Interviewer: The target is S23 ribosomal protein: MKRHNYKNLKIWSIGIEIVDMVFIMTEKFPKEEKFGLISQINRCSISIPSNIAEGSSRSDKSFSHFIDIALGSSFELETQMIIAFKRKDITQEELNNIEEKLAEFQKMTMSFQNKL

The starting design is a 65-residue minibinder: MTKAHRFLFKNRGFLIEVIVNEPDEEIADQALEVFAALIEPDPDMDRIEERFDRVYEKYKRRAAQ

Modelled complex:
Amino acid sequence: MKRHNYKNLKIWSIGIEIVDMVFIMTEKFPKEEKFGLISQINRCSISIPSNIAEGSSRSDKSFSHFIDIALGSSFELETQMIIAFKRKDITQEELNNIEEKLAEFQKMTMSFQNKL
Amino acid sequence: MTKAHRFLFKNRGFLIEVIVNEPDEEIADQALEVFAALIEPDPDMDRIEERFDRVYEKYKRRAAQ
Repeated sequence: MKRHNYKNLKIWSIGIEIVDMVFIMTEKFPKEEKFGLISQINRCSISIPSNIAEGSSRSDKSFSHFIDIALGSSFELETQMIIAFKRKDITQEELNNIEEKLAEFQKMTMSFQNKL
Repeated sequence: MTKAHRFLFKNRGFLIEVIVNEPDEEIADQALEVFAALIEPDPDMDRIEERFDRVYEKYKRRAAQ
């Protein structure tokens, strides 16, 4: 059984990039959303790399489970960003950029999971 | 990932297209509901396929007008 160094995993690095992008975007949201949508989006984004890091210290079967959680968080975040777009909290360009990064994460992470 | 997850992921480009660009809010909301099933740990394949087909048919009918 081989443990992974999560800091060397590209899926972790992409997850961190997603968090950075999300925090930059939500900083611009209206203040009245601070304790609702902003808080939910920010926490969801953090969950992505956090679950990869936690899973990386475990057996491959357990790691695969934490990867499922990270993927789930990525789909939840994607849904929340689409909602933010429909609310006019982000622009079409911002939505396109985060969608591209989320798709990259999702594809790479599923491929990584299949190899475990 | 389950069979339903793979189906939804394969078709997510279409679902997002409908959610973002469809002017009929009911169709767009239905597409969002189908897409959001990706969040579920074990979504029901028959339910998801049925709902996806309904969104697809409504969207195509609307787009033909």

Where do they meet?

Designer: On a helical face of the target. All structures and outcomes here are model predictions, not experimental results. From binder helix 1, F9 rests against target F75, Q106, K107 and M110, R12 touches A103, and V20 meets F85. From helix 2, F35 covers target E78, T79 and I82, while L38 and I39 meet F75 and E76, respectively. Binder M1, in a loop, lies against target L71, F75 and M110.

Interviewer: For F35R, which way does binding move?

Designer: Neither way appreciably, in the prediction. Arginine keeps the ring's contacts with target E78 and I82, adding a salt bridge to E78 and hydrogen bonds to T79 and the F75 backbone. Binder M1 and L38 lose packing, which may offset that. The starting design stays.

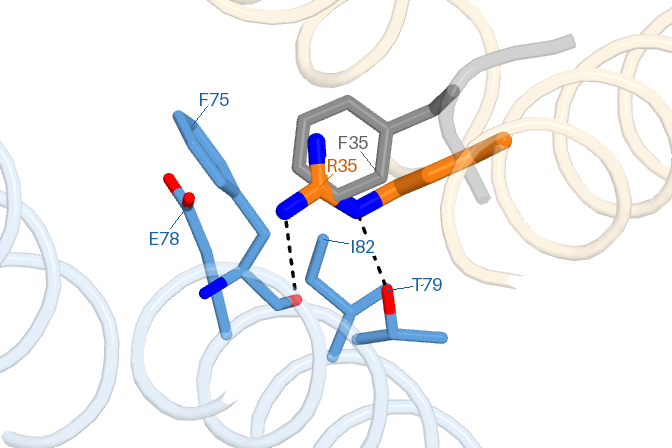
F35R beside target F75, E78, T79 and I82, with the old side chain gray, the new one orange and target residues blue. Dashes in these pictures mark polar contacts in a single prediction; some don't hold up in repeat predictions, and the text doesn't count them.

Interviewer: What does R12K do to the strength of the complex?

Designer: It is predicted to strengthen it greatly. Arginine sits near target K107, another positive charge. Lysine instead forms salt bridges with target E78 and E99 and a hydrogen bond to Q106, while binder H5 and L8 settle against target F75. Trading repulsion for attraction plausibly helps. This becomes the best design so far.

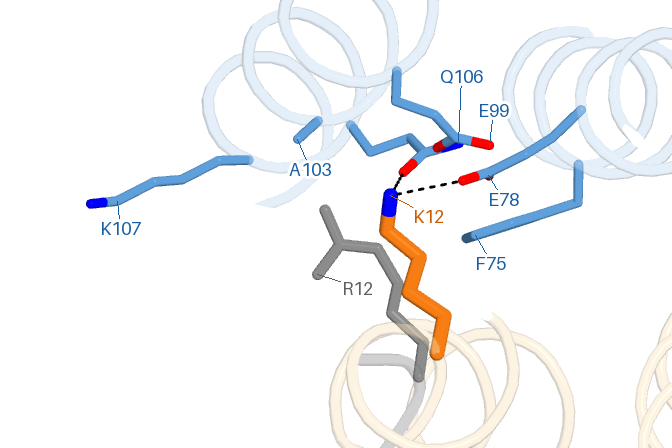
R12K with target E78, E99, Q106 and K107.

Interviewer: What does L8W do to binding?

Designer: It sharply weakens predicted binding and is dropped. Leucine, on helix 1, lies against target F75. Tryptophan may be too bulky there, but the variant cannot be placed reliably, so its contacts are unknown.

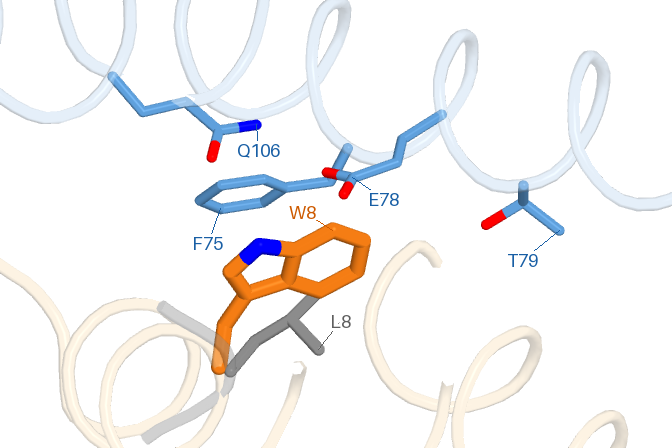
L8W with target F75, E78, T79 and Q106.

Interviewer: What's the likely effect of T2S/F35M?

Designer: Likely a large loss in binding, so neither is kept. In the binder's opening loop, T2 grazes target D68, whereas serine has no lasting contact. Methionine keeps target E78 and I82 but loses T79, and binder M1 loses its backbone hydrogen bonds to target D68 and Q113. This design cannot separate the edits.

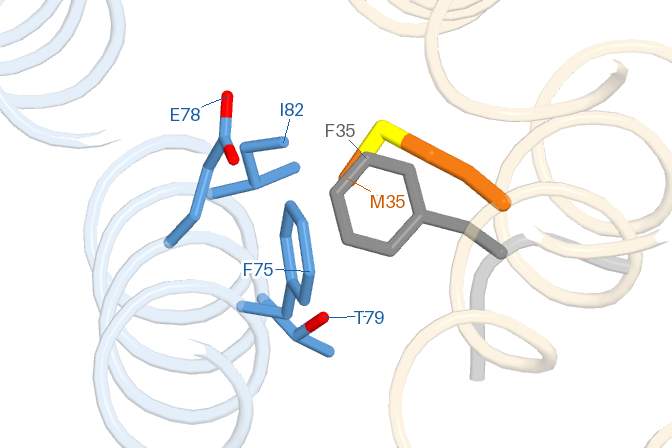
F35M with target F75, E78, T79 and I82.

Interviewer: Does F35M alone bind less or more avidly than the best design so far?

Designer: Far less avidly, by prediction, so the loss needs no help from T2S. Again the contact with target T79 goes, along with binder M1's hydrogen bonds and H5's packing against target F75. A new salt bridge from binder D29 to target K86 apparently cannot compensate. F35 stays.

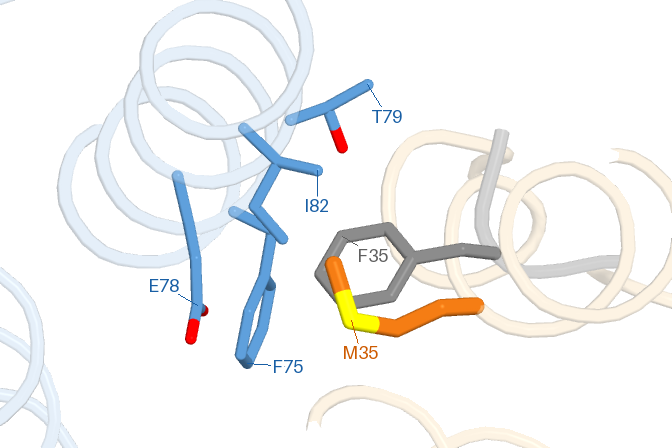
F35M alone, beside target E78, T79 and I82.

Interviewer: For F9E/F35L, in which direction does binding change?

Designer: Predicted binding deteriorates severely, and the pair is discarded. No dependable bound arrangement emerges. Putting a charge where binder F9 covers target F75 and M110 could be costly, but the ring against target I82 goes too, so neither edit can be singled out.

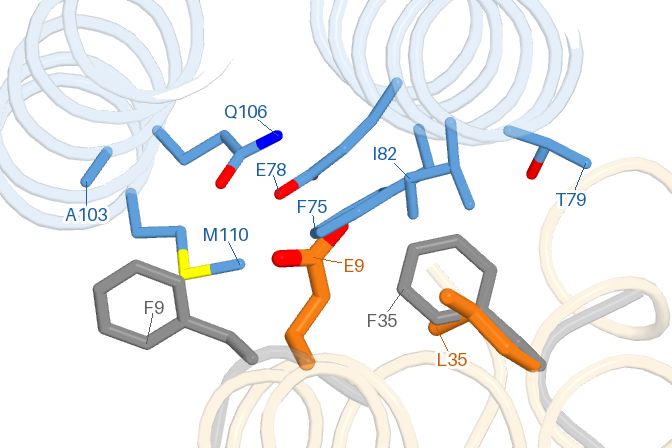
F9E/F35L laid onto the earlier design's pose, with target F75, T79, I82 and M110.

Interviewer: What does H5N do to the strength of the complex?

Designer: It weakens it in the model, so H5 stays. Histidine, on helix 1, touches target L71 and F75. Asparagine keeps F75 and hydrogen-bonds to the target's D68 backbone, but leaves L71. Binder M1 also loses its hydrogen bonds and F9 slips off target F75, which may outweigh the new bond.

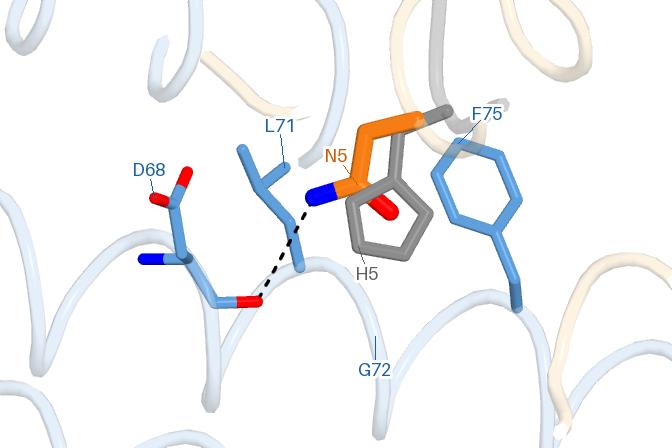
H5N with target D68, L71, G72 and F75.

Interviewer: What does F35Q do to binding?

Designer: Nothing notable; predicted binding holds steady. Glutamine gives up target E78 and I82 but touches and hydrogen-bonds to T79, while binder I19 picks up I82. An aromatic ring seems dispensable here, though the edit isn't adopted.

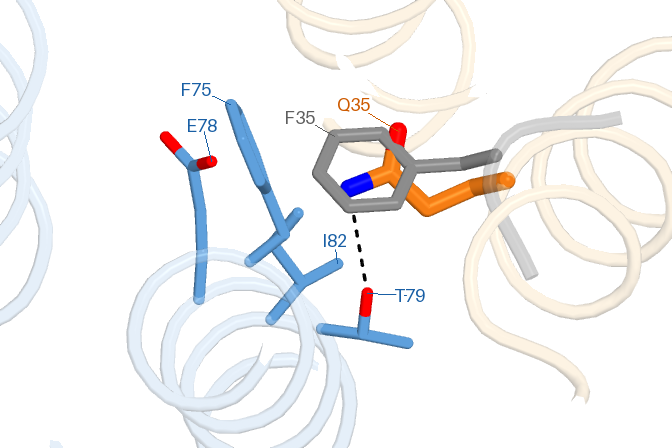
F35Q with target E78, T79 and I82.

Interviewer: What's the likely effect of H5N/F35M?

Designer: Likely a gain in binding, although each edit alone does harm. N5 bonds to the target's D68 backbone while keeping both L71 and F75, and M35 covers target E78, T79 and I82, as phenylalanine does. Each thus holds a contact it loses alone, suggesting that the pair seats the binder differently. Binder I19 also reaches target K86, while K12 gains F75 and loses its bridge to E99. The best design so far is now H5N/R12K/F35M.

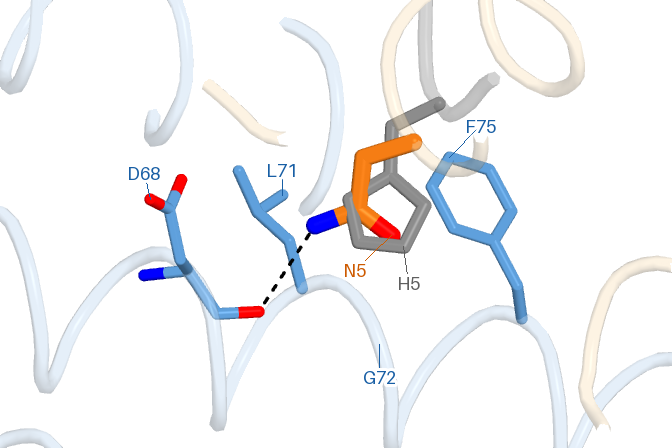
H5N beside target D68, L71 and F75.

Interviewer: Does M1K/K12S bind less or more avidly than that?

Designer: It is predicted to bind far less avidly and is set aside. Serine only brushes target F75, giving up lysine's salt bridge to E78 and hydrogen bond to Q106. At binder position 1, lysine abandons methionine's packing against target M110. Either loss could matter.

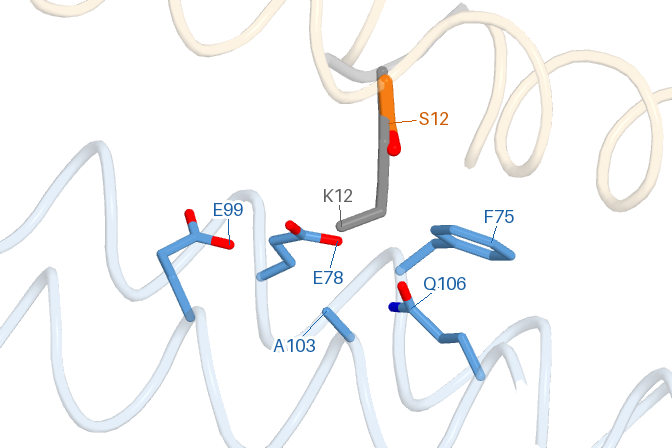
K12S with target F75, E78, E99 and Q106.

Interviewer: For V20Y, which way does binding go?

Designer: Steeply downward, in the prediction. Valine only skims target F85, Q92 and L95, whereas tyrosine presses against I82, F85 and L95. But along helix 1, binder N5, I16 and I19 lose target L71, E78 and K86, respectively. The large ring may nudge the helix out of place. V20 stays.

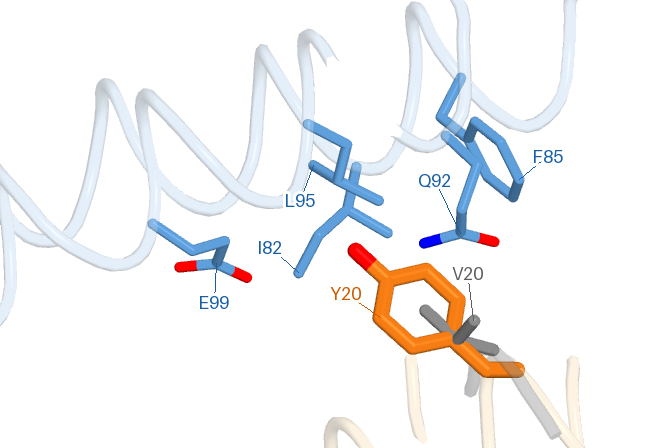
V20Y with target I82, F85, Q92 and L95.

Interviewer: What does I16T do to the strength of the complex?

Designer: Nothing notable is predicted. Isoleucine, on helix 1, touches target E78 and I82. The smaller threonine keeps only I82, suggesting that the E78 contact contributes little. I16 is retained.

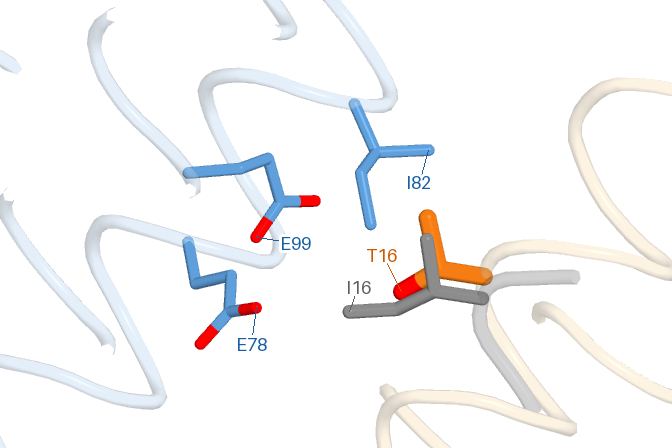
I16T with target E78, I82 and E99.

Interviewer: What does R47G do to binding?

Designer: Computed binding holds steady. This position is on binder helix 3, and neither residue makes lasting contact with the target, which fits the result. The edit isn't carried forward.

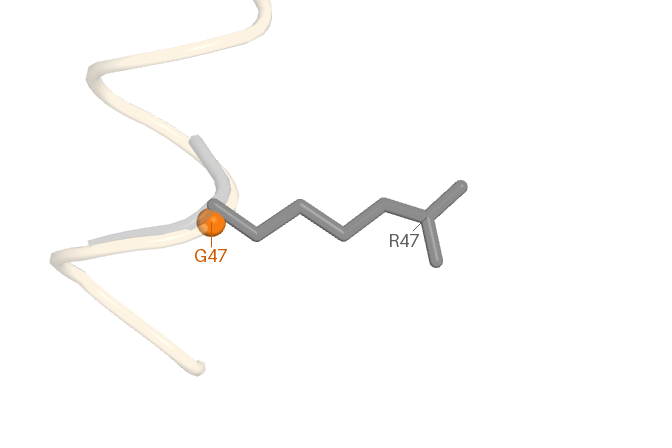
R47G, with no target residue near enough to draw.

Interviewer: What's the likely effect of M35H?

Designer: Likely a large loss in binding, so M35 stays. Histidine hydrogen-bonds to target T79 but loses methionine's contacts with E78 and I82, and binder N5 comes off target L71. Glutamine makes a similar trade harmlessly in the design with H5, so the local contacts don't fully explain this. Side-chain shape or the residue at position 5 may matter.

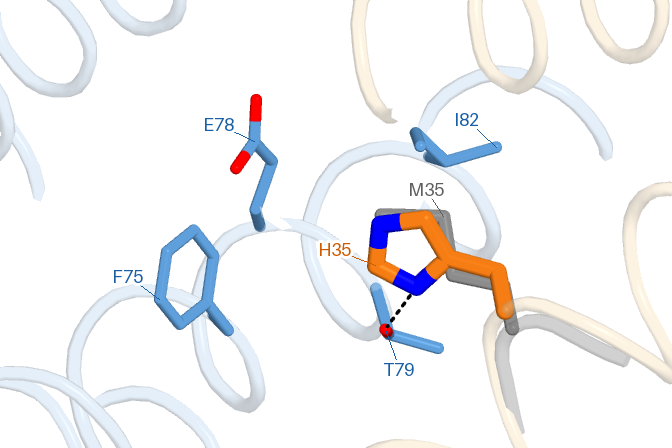
M35H with target E78, T79 and I82.

Interviewer: Does K12R/I39T bind less or more avidly than the best design so far?

Designer: Less avidly, the model predicts, and neither edit is kept. Arginine retains the bonds to target E78 and Q106 and adds a bridge to E99, but lies against A103 instead of F75. Threonine, on helix 2, keeps target F75 and E76 and loses T79. The cause is unresolved, but an added salt bridge evidently guarantees no gain.

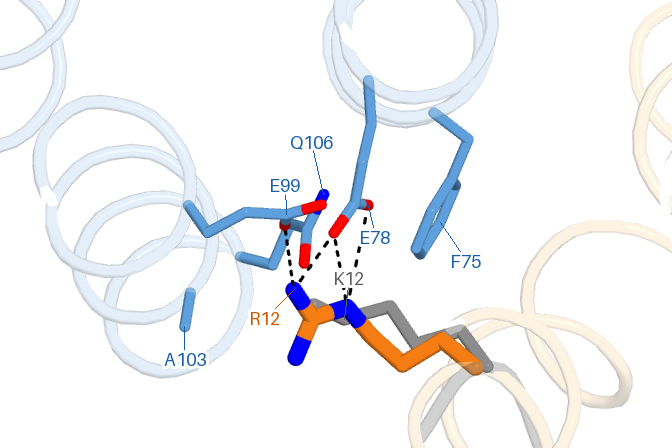
K12R with target F75, E78, E99, A103 and Q106.

Interviewer: For I39V, in which direction does binding change?

Designer: Upward: predicted binding improves. Valine, like threonine, keeps target F75 and E76 and lets go of T79. A smaller side chain that stays nonpolar may fit more comfortably, though the contacts alone don't explain the gain. I39V joins the best design so far.

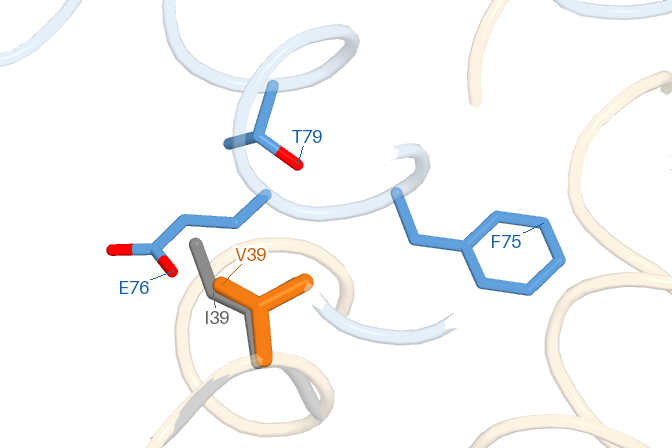
I39V with target F75, E76 and T79.

Interviewer: What does I16L do to the strength of the complex?

Designer: It is predicted to weaken it, so I16 stays. Leucine keeps target I82 but swaps E78 for E99, and binder I19 loses target K86. Since threonine also gives up E78 without penalty, shape is the likelier cause: isoleucine and threonine branch next to the backbone, leucine farther out.

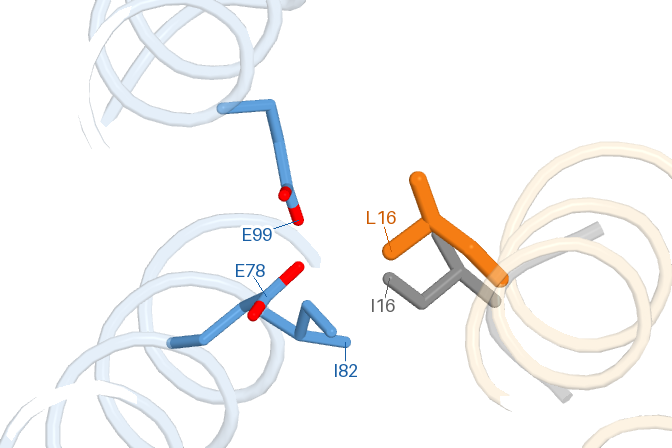
I16L with target E78, I82 and E99.

Interviewer: Which design is best overall?

Designer: H5N/R12K/F35M/I39V, which has a confidently modelled interface and is predicted to bind far better than the start: MTKANRFLFKNKGFLIEVIVNEPDEEIADQALEVMAALVEPDPDMDRIEERFDRVYEKYKRRAAQ

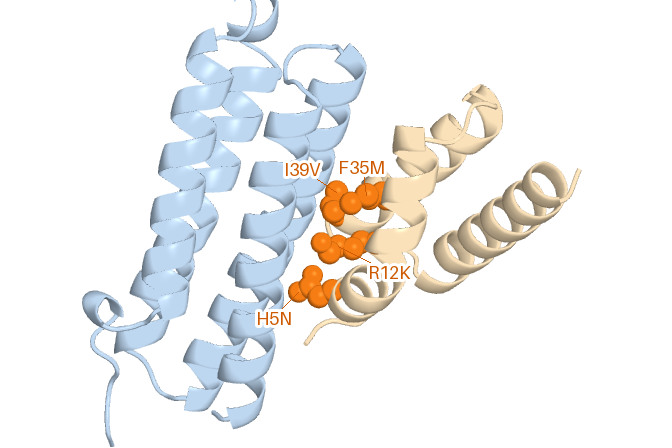
The final complex, with the target pale blue, the binder pale orange and side chains that differ from the start as orange spheres.

Interviewer: What does this target want from a binder?

Designer: The predictions favor snug packing around target F75 and I82, supported by well-placed polar bonds. On binder helix 1, that means leucine at 8 against target F75, phenylalanine at 9 against Q106, K107 and M110, and lysine at 12 reaching E78 and Q106. Farther along, they favor a side chain branched near the backbone at 16, isoleucine at 19 against target I82 and K86, and a small valine at 20 beside F85.

On helix 2, they favor compact, nonpolar valine at 39, and methionine at 35 across target E78, T79 and I82, provided that asparagine occupies binder position 5, where it bonds to the target's D68 backbone.

They disfavor either half of that pair alone, bulky aromatics at 8 or 20, leucine at 16, and histidine at 35. Replacing F9 with an acid or shortening K12 also looks risky, though that evidence comes only from paired edits.